Side-chain changes in an antibody Fv against a CHC2 zinc finger domain-containing protein

The target is a CHC2 zinc finger domain-containing protein from Pelagicoccus sp. SDUM812002.

Target sequence: MGKYVNKDSVLRIKKAVEICDHIQSQFPLRRDGELLRGCSPFCGDPRNQCLAVDRTKQRFRCERTGIAGDVIEFEMRSNGIEFVEAVEMLALEYDVYIEYGRTRGFENRRRLNRQ

Starting Fv, numbered sequentially along each chain: VH: QVQLQQSGAELVKPGASVKLSCKASGYNFDYDIIYWVKQRPGQGLEWIGEIFTFDDDTNFNEKFKSKATLTVDKSSSTAYMQLSSLTSEDSAVYYCTRGPPLNYWGQGTLVTVSA VL: DIQMTQSPASLSVSVGETVTITCRASENINGAVAWYQQKQGKSPQLLVYAASELADGVPSRFSGSGSGTQYSLKINSLQSEDFGSYYCQHTYSDRYTFGGGTKLEIK

The two are predicted to dock like this:
Amino acid sequence: MGKYVNKDSVLRIKKAVEICDHIQSQFPLRRDGELLRGCSPFCGDPRNQCLAVDRTKQRFRCERTGIAGDVIEFEMRSNGIEFVEAVEMLALEYDVYIEYGRTRGFENRRRLNRQ
Amino acid sequence: QVQLQQSGAELVKPGASVKLSCKASGYNFDYDIIYWVKQRPGQGLEWIGEIFTFDDDTNFNEKFKSKATLTVDKSSSTAYMQLSSLTSEDSAVYYCTRGPPLNYWGQGTLVTVSA
Amino acid sequence: DIQMTQSPASLSVSVGETVTITCRASENINGAVAWYQQKQGKSPQLLVYAASELADGVPSRFSGSGSGTQYSLKINSLQSEDFGSYYCQHTYSDRYTFGGGTKLEIK
Repeated sequence: MGKYVNKDSVLRIKKAVEICDHIQSQFPLRRDGELLRGCSPFCGDPRNQCLAVDRTKQRFRCERTGIAGDVIEFEMRSNGIEFVEAVEMLALEYDVYIEYGRTRGFENRRRLNRQ
Repeated sequence: QVQLQQSGAELVKPGASVKLSCKASGYNFDYDIIYWVKQRPGQGLEWIGEIFTFDDDTNFNEKFKSKATLTVDKSSSTAYMQLSSLTSEDSAVYYCTRGPPLNYWGQGTLVTVSA
Repeated sequence: DIQMTQSPASLSVSVGETVTITCRASENINGAVAWYQQKQGKSPQLLVYAASELADGVPSRFSGSGSGTQYSLKINSLQSEDFGSYYCQHTYSDRYTFGGGTKLEIK
């Protein structure tokens, strides 16, 4: 029985979080043409620059493993956490309002409080 | 358990279209990437393309851009691939898979194009 | 696109032997290689990713190696359940390509 975060909340997260700046806050990245590159947390060779981050597409790729996605996928994979937890961590870090899905009956939507 | 359950075998005529389905269970389909792979009888594997289930973003092998259309229905946790203008070259088993790494595969759907 | 040339196309071996399958990329792919096993009538299953990382649940008799353009999958002490086809795949870019496959048969 897991929480459900609605699509609008996920879109708010993706608008609020710039993937290159977010990843660069945790992992060194260098400019390489249109991309930023650094050592991938997903592969076992720290000397390879196999993490590629695309500012235009707002996506990352680990070239060695094929692991790829947006900033939410990055949080899931790099921290070993599930989708809802990754959204909640990003919402807290970037002060983004999120809404949980409706439950059965007349229950009101639950919200992550910014207080 | 993560499972990908594909639709049953299809027998279709040249020039027609077919829509294959891939139903996901055991994980959160709303934030996933589904890959499609072709295997002709007695031949190897060919990557067709991928679809990001959250926003329907797609990436294709150039060979298949005009042949395949990828869609998702999040309410049924199902990915779809439509193949158009079928010829005998489209007779193959088609797999859906998720990852990366690609460690969960559907059972495959056989498509036979016969006059 | 990066081409993956896999050899041999087929191999007939006995249980207990050691098998090596090779895959050559048309350009340097810096270890971005995965290997799959496909038993007859079944879906592919991941064995190795990132050239040498063993997937969960894969027996230690399987190993991957290589660098640059040359990569290998090795099966030590072949078991009866290891028959089937094997495929390499590059993961270097968002344009994935598989090798042509190697069919492994019991002698």

All structures and outcomes come from a prediction model and may not reflect real binding.

With light-chain S93G, the binder is expected to bind about as tightly as the starting design, which serves as the template. S93 in CDR-L3 only grazes target R61, whereas the glycine backbone hydrogen-bonds to it. Heavy-chain F52 also gains packing on target R59, but these contacts bring no clear benefit, and the template is unchanged.

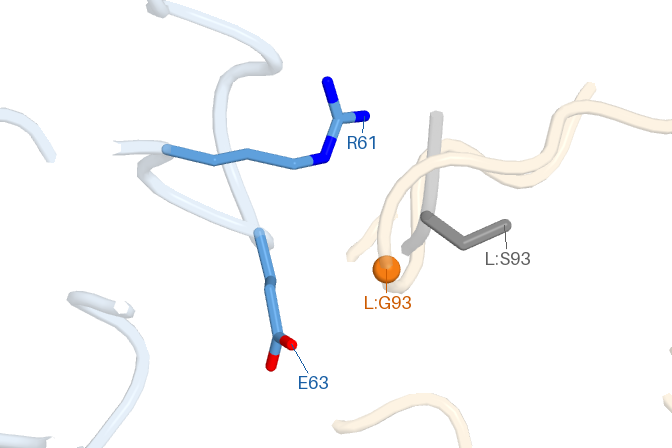
Light-chain S93G near target R61 and E63, with the old side chain gray, the new one orange and target residues blue. Dashes in these pictures mark polar contacts in a single prediction; the text counts only contacts that most of the models share.

Light-chain G31K lowers predicted binding and is dropped. G31 in CDR-L1 lightly touches target R64, and the lysine mutant has no reliable modelled pose. A long, positive side chain may be hard to accommodate beside that arginine.

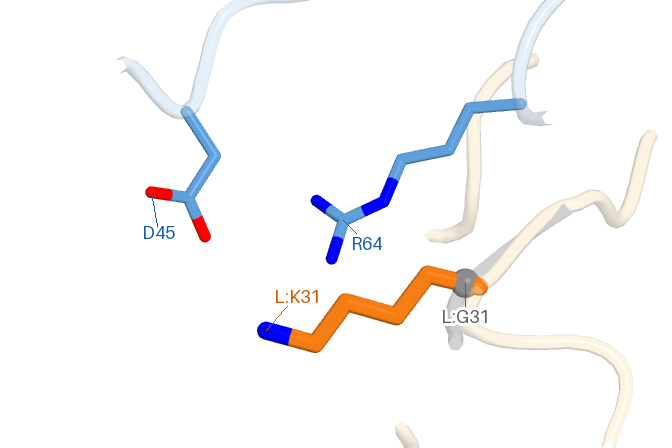
Light-chain G31K near target D45 and R64.

Heavy-chain Y31R with light-chain Y96E is predicted to reduce affinity. In the template, heavy-chain Y31 hydrogen-bonds to target D70 and packs on D70, I72, E73 and F83, while light-chain Y96 hydrogen-bonds to target R61. The new charges look complementary, yet the mutant cannot be placed with confidence and is discarded. Loss of either ring could be responsible.

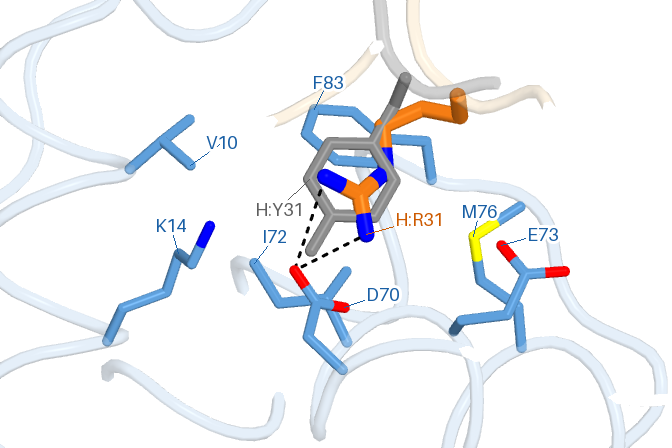
Heavy-chain Y31R among target V10, K14, D70, I72, E73, M76 and F83.

With light-chain T91K, the binder is expected to bind less tightly. T91 in CDR-L3 hydrogen-bonds to the backbone of target E63 and R64, and lysine gives no dependable pose. A short polar side chain probably suits this close approach to the target loop, and threonine stays.

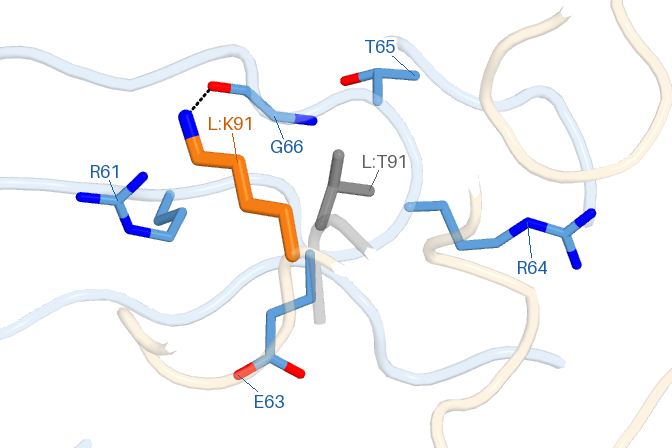
Light-chain T91K near target R61, E63, R64, T65 and G66.

The pairing of heavy-chain Y31L and light-chain A50E lowers predicted binding and is not kept. Leucine lacks the hydroxyl that Y31 offers target D70, and glutamate adds bulk and charge where A50 packs on target R64. The resulting pose is uncertain, and the effects of the two changes cannot be separated.

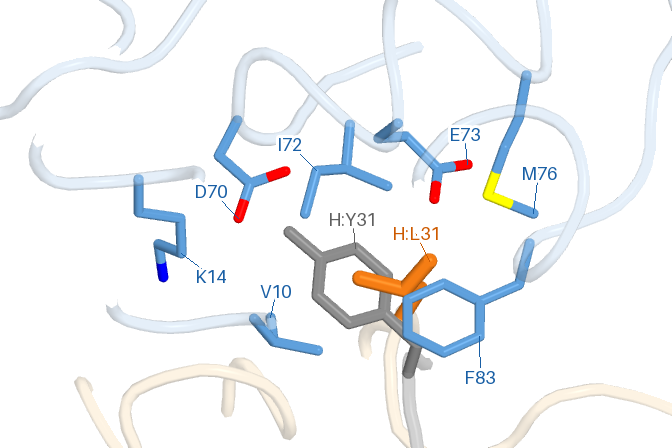
Heavy-chain Y31L, laid onto the template's pose, among target V10, K14, D70, I72, E73, M76 and F83.

Light-chain N30D is predicted to be roughly neutral for affinity. Aspartate keeps this CDR-L1 residue's backbone hydrogen bond to target R64, but trades the hydrogen bond to target N48 for a salt bridge with R64. Heavy-chain F52 again gains packing on target R59. The exchange appears even, and the template retains asparagine.

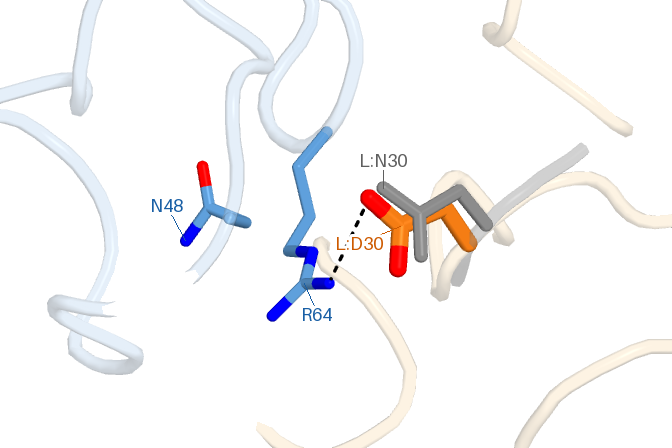
Light-chain N30D near target N48 and R64.

With light-chain N30H, weaker binding is expected. In place of the asparagine's bonds to target N48 and R64, histidine leaves no trustworthy pose, and it is set aside. Since aspartate is tolerated, the ring may be too bulky for this position.

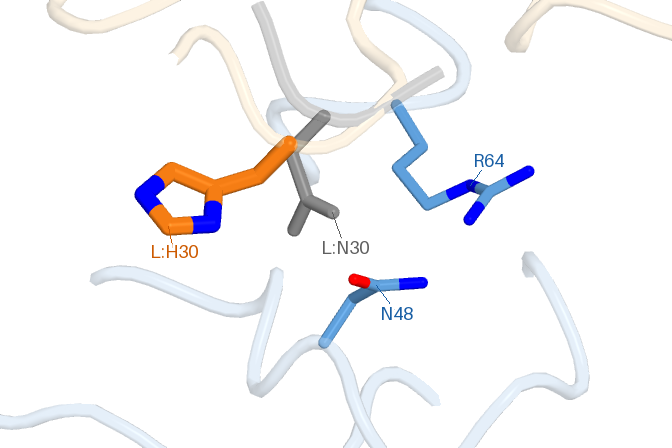
Light-chain N30H near target N48 and R64.

Together, heavy-chain F52Y and P100G raise predicted binding. Position 52 in CDR-H2 shifts from packing on target D70 to packing on R59. In CDR-H3, P100 packs on target G66 and I67 and makes a backbone hydrogen bond to R77, whereas glycine only brushes T65, G66 and I67.

Heavy-chain D57 gains a salt bridge with target K57, while heavy-chain Y31 loses its bond to target D70 and its packing on I72, and heavy-chain F54 leaves target K7. A more flexible loop may let the Fv resettle, but neither change can be credited alone. This mutant becomes the template.

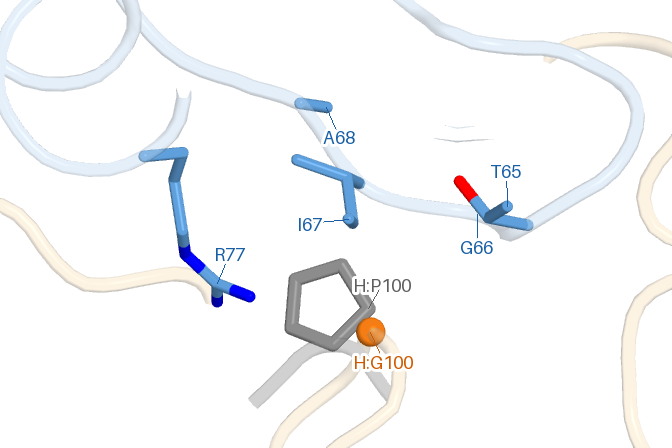
Heavy-chain P100G near target T65, G66, I67, A68 and R77.

Heavy-chain N28K is predicted to leave affinity about the same. N28 in CDR-H1 makes only glancing contact with target F83, and the longer lysine packs against the ring. That packing seems to add little, and the change is not adopted.

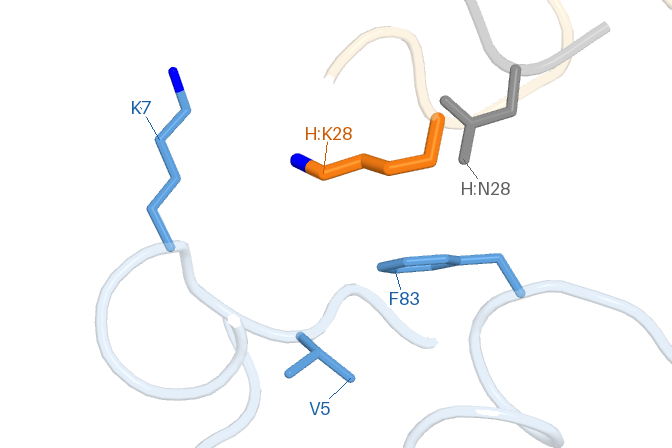
Heavy-chain N28K near target V5, K7 and F83.

With heavy-chain Y52H, the binder is expected to bind about as tightly as the template. Histidine preserves the packing on target R59 and adds a hydrogen bond to it. Light-chain A32 gains packing on target E63, but heavy-chain D57 loses its salt bridge with target K57. Either ring appears to serve, and tyrosine remains.

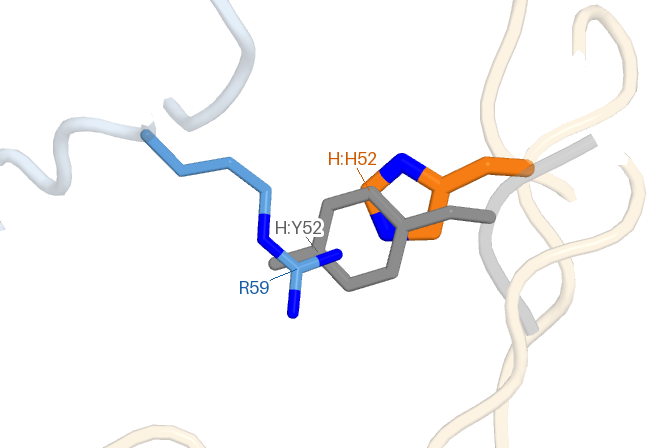
Heavy-chain Y52H beside target R59.

Light-chain Y92K raises predicted binding. Y92 in CDR-L3 simply packs on target E63, whereas lysine keeps that packing, forms a salt bridge with E63 and hydrogen-bonds through its backbone to target R61. Light-chain A32 also packs on E63, although light-chain Y96 loses its bond to R61. Charge pairing plausibly contributes to the gain, and the mutant becomes the template.

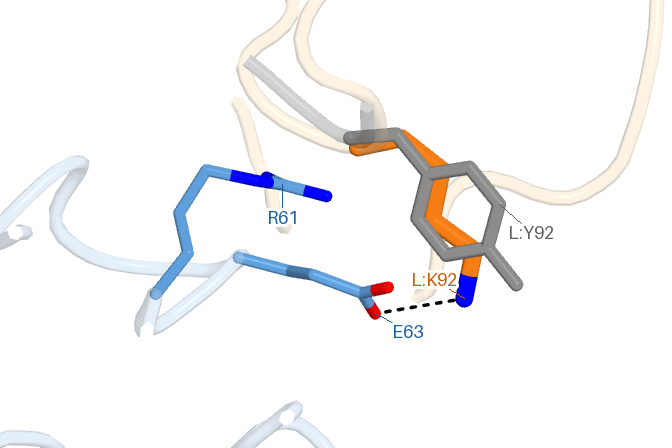
Light-chain Y92K near target R61 and E63.

Heavy-chain P101L combined with light-chain A50G is predicted to reduce affinity. Leucine packs on target T65, which proline scarcely touches. Glycine keeps the backbone-to-backbone hydrogen bond with target R64 but replaces alanine's packing with further backbone hydrogen bonding.

Heavy-chain R98 and light-chain K92 now lie near like charges, target R77 and R37 respectively. Hydrogen bonds are lost from light-chain N30 to target N48 and from the heavy-chain G100 backbone to target R77, a bond present in the current template. Repulsion and lost contacts may both contribute, and neither change is kept.

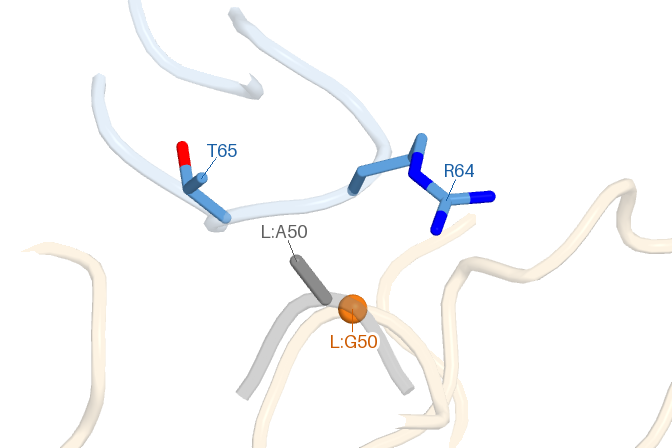
Light-chain A50G near target R64 and T65.

With heavy-chain I33Q, little difference in binding is expected. Like isoleucine, glutamine at this CDR-H1 position packs on target A68, and it adds a hydrogen bond to the A68 backbone. Loss of the heavy-chain G100 bond to target R77 may offset this, and the template stands.

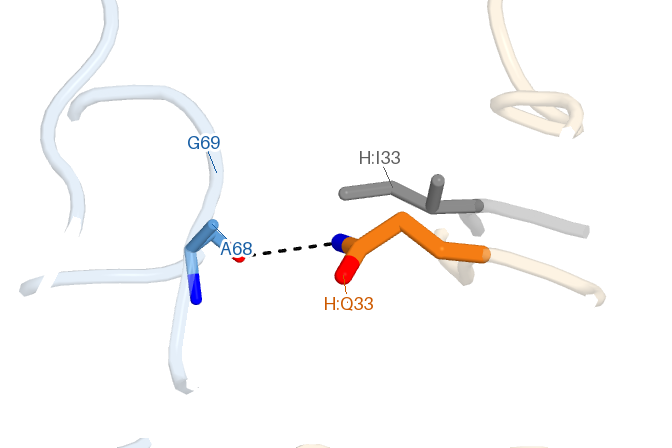
Heavy-chain I33Q near target A68 and G69.

Heavy-chain I33Y raises predicted binding by a large margin. Tyrosine keeps the packing on target A68 and also packs on and hydrogen-bonds to target R59, which neither isoleucine nor glutamine does. A polar aromatic side chain seems well suited to spanning these two strand residues.

On the heavy chain, E50 gains a salt bridge with target R61, Y52 a hydrogen bond to target D70, and N28 packing on target F83. Light-chain T91 and K92 lose backbone bonds to target R61, and light-chain N30 loses its bond to target N48. The mutant becomes the template.

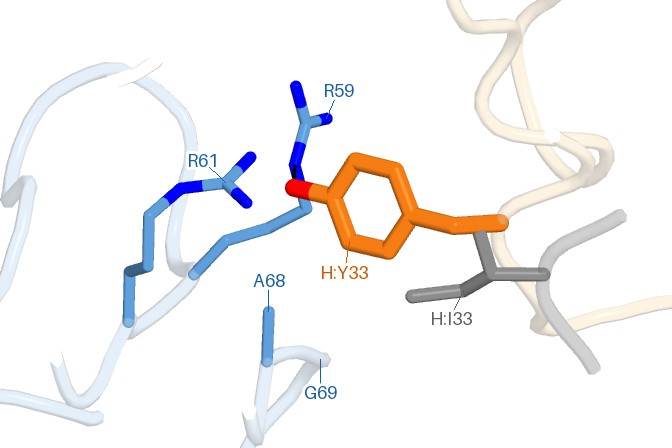
Heavy-chain I33Y near target R59, R61, A68 and G69.

On this template, light-chain S93G is predicted to be about neutral for affinity. Serine has no stable target contact, while the glycine backbone hydrogen-bonds to target E63. However, light-chain K92 loses its packing and salt bridge with E63, which may cancel any benefit. Serine is retained.

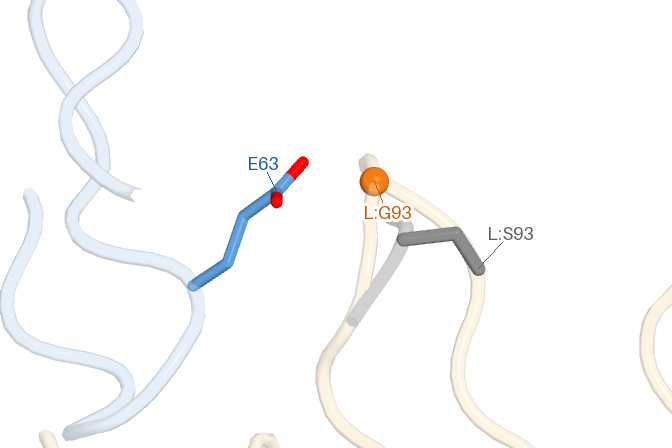
Light-chain S93G beside target E63.

With heavy-chain P101S, the binder is expected to bind less tightly, and the template is unchanged. Proline skims target T65 and G66, serine skims only G66, and heavy-chain Y52 loses its hydrogen bond to target D70. Such light contacts at position 101 hardly explain the result. Proline may instead hold CDR-H3 in shape, which would also fit the decline of the mutant carrying P101L.

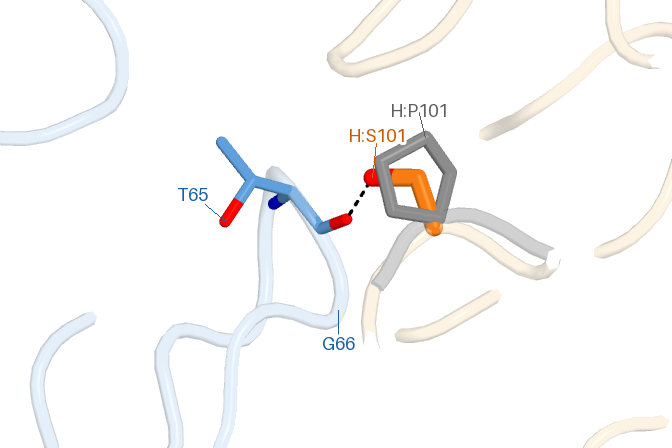
Heavy-chain P101S near target T65 and G66.

The best design carries heavy-chain I33Y, F52Y and P100G with light-chain Y92K. Its interface is confidently modelled, and it is predicted to bind far better than the starting Fv.

Final sequence: VH: QVQLQQSGAELVKPGASVKLSCKASGYNFDYDYIYWVKQRPGQGLEWIGEIYTFDDDTNFNEKFKSKATLTVDKSSSTAYMQLSSLTSEDSAVYYCTRGGPLNYWGQGTLVTVSA VL: DIQMTQSPASLSVSVGETVTITCRASENINGAVAWYQQKQGKSPQLLVYAASELADGVPSRFSGSGSGTQYSLKINSLQSEDFGSYYCQHTKSDRYTFGGGTKLEIK

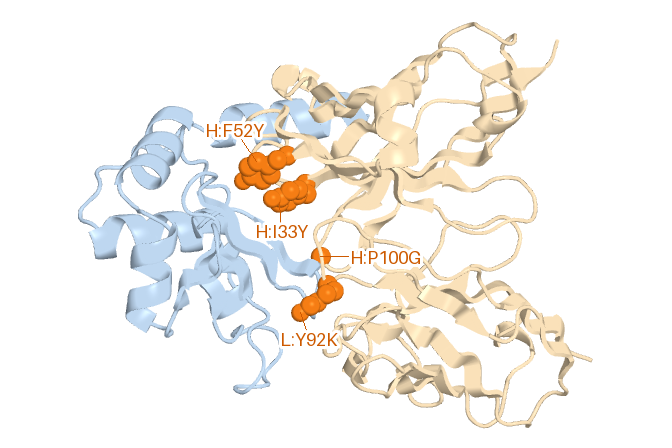
The final complex, with the target pale blue, the binder pale orange and side chains that differ from the start as orange spheres.

The predictions favor a binder that meets target R59 and A68 with tyrosine at heavy-chain 33, supported by a ring at heavy-chain 52. Acidic heavy-chain residues match the target's positive charges: D30 with K7, E50 with R61, D55 with R59, and D57 with K57 and R59. Heavy-chain Y31 and F54 provide aromatic cover for the helical surface of target V10, L11, K14 and F83. Glycine at heavy-chain 100 is favored, though tested only alongside F52Y.

Along the target loop from E63 to T65, the predictions favor lysine at light-chain 92 and small residues at light-chain 30, 31, 50 and 91, with light-chain Y49 on target T65 and Y96 bonding to target R61. They disfavor enlarging light-chain 30, 31 or 91 and replacing heavy-chain P101. Replacing heavy-chain Y31, light-chain A50 or light-chain Y96 also looks unfavorable, although that evidence comes only from paired changes. An added hydrogen bond or salt bridge often brings no predicted gain when another contact is lost in exchange.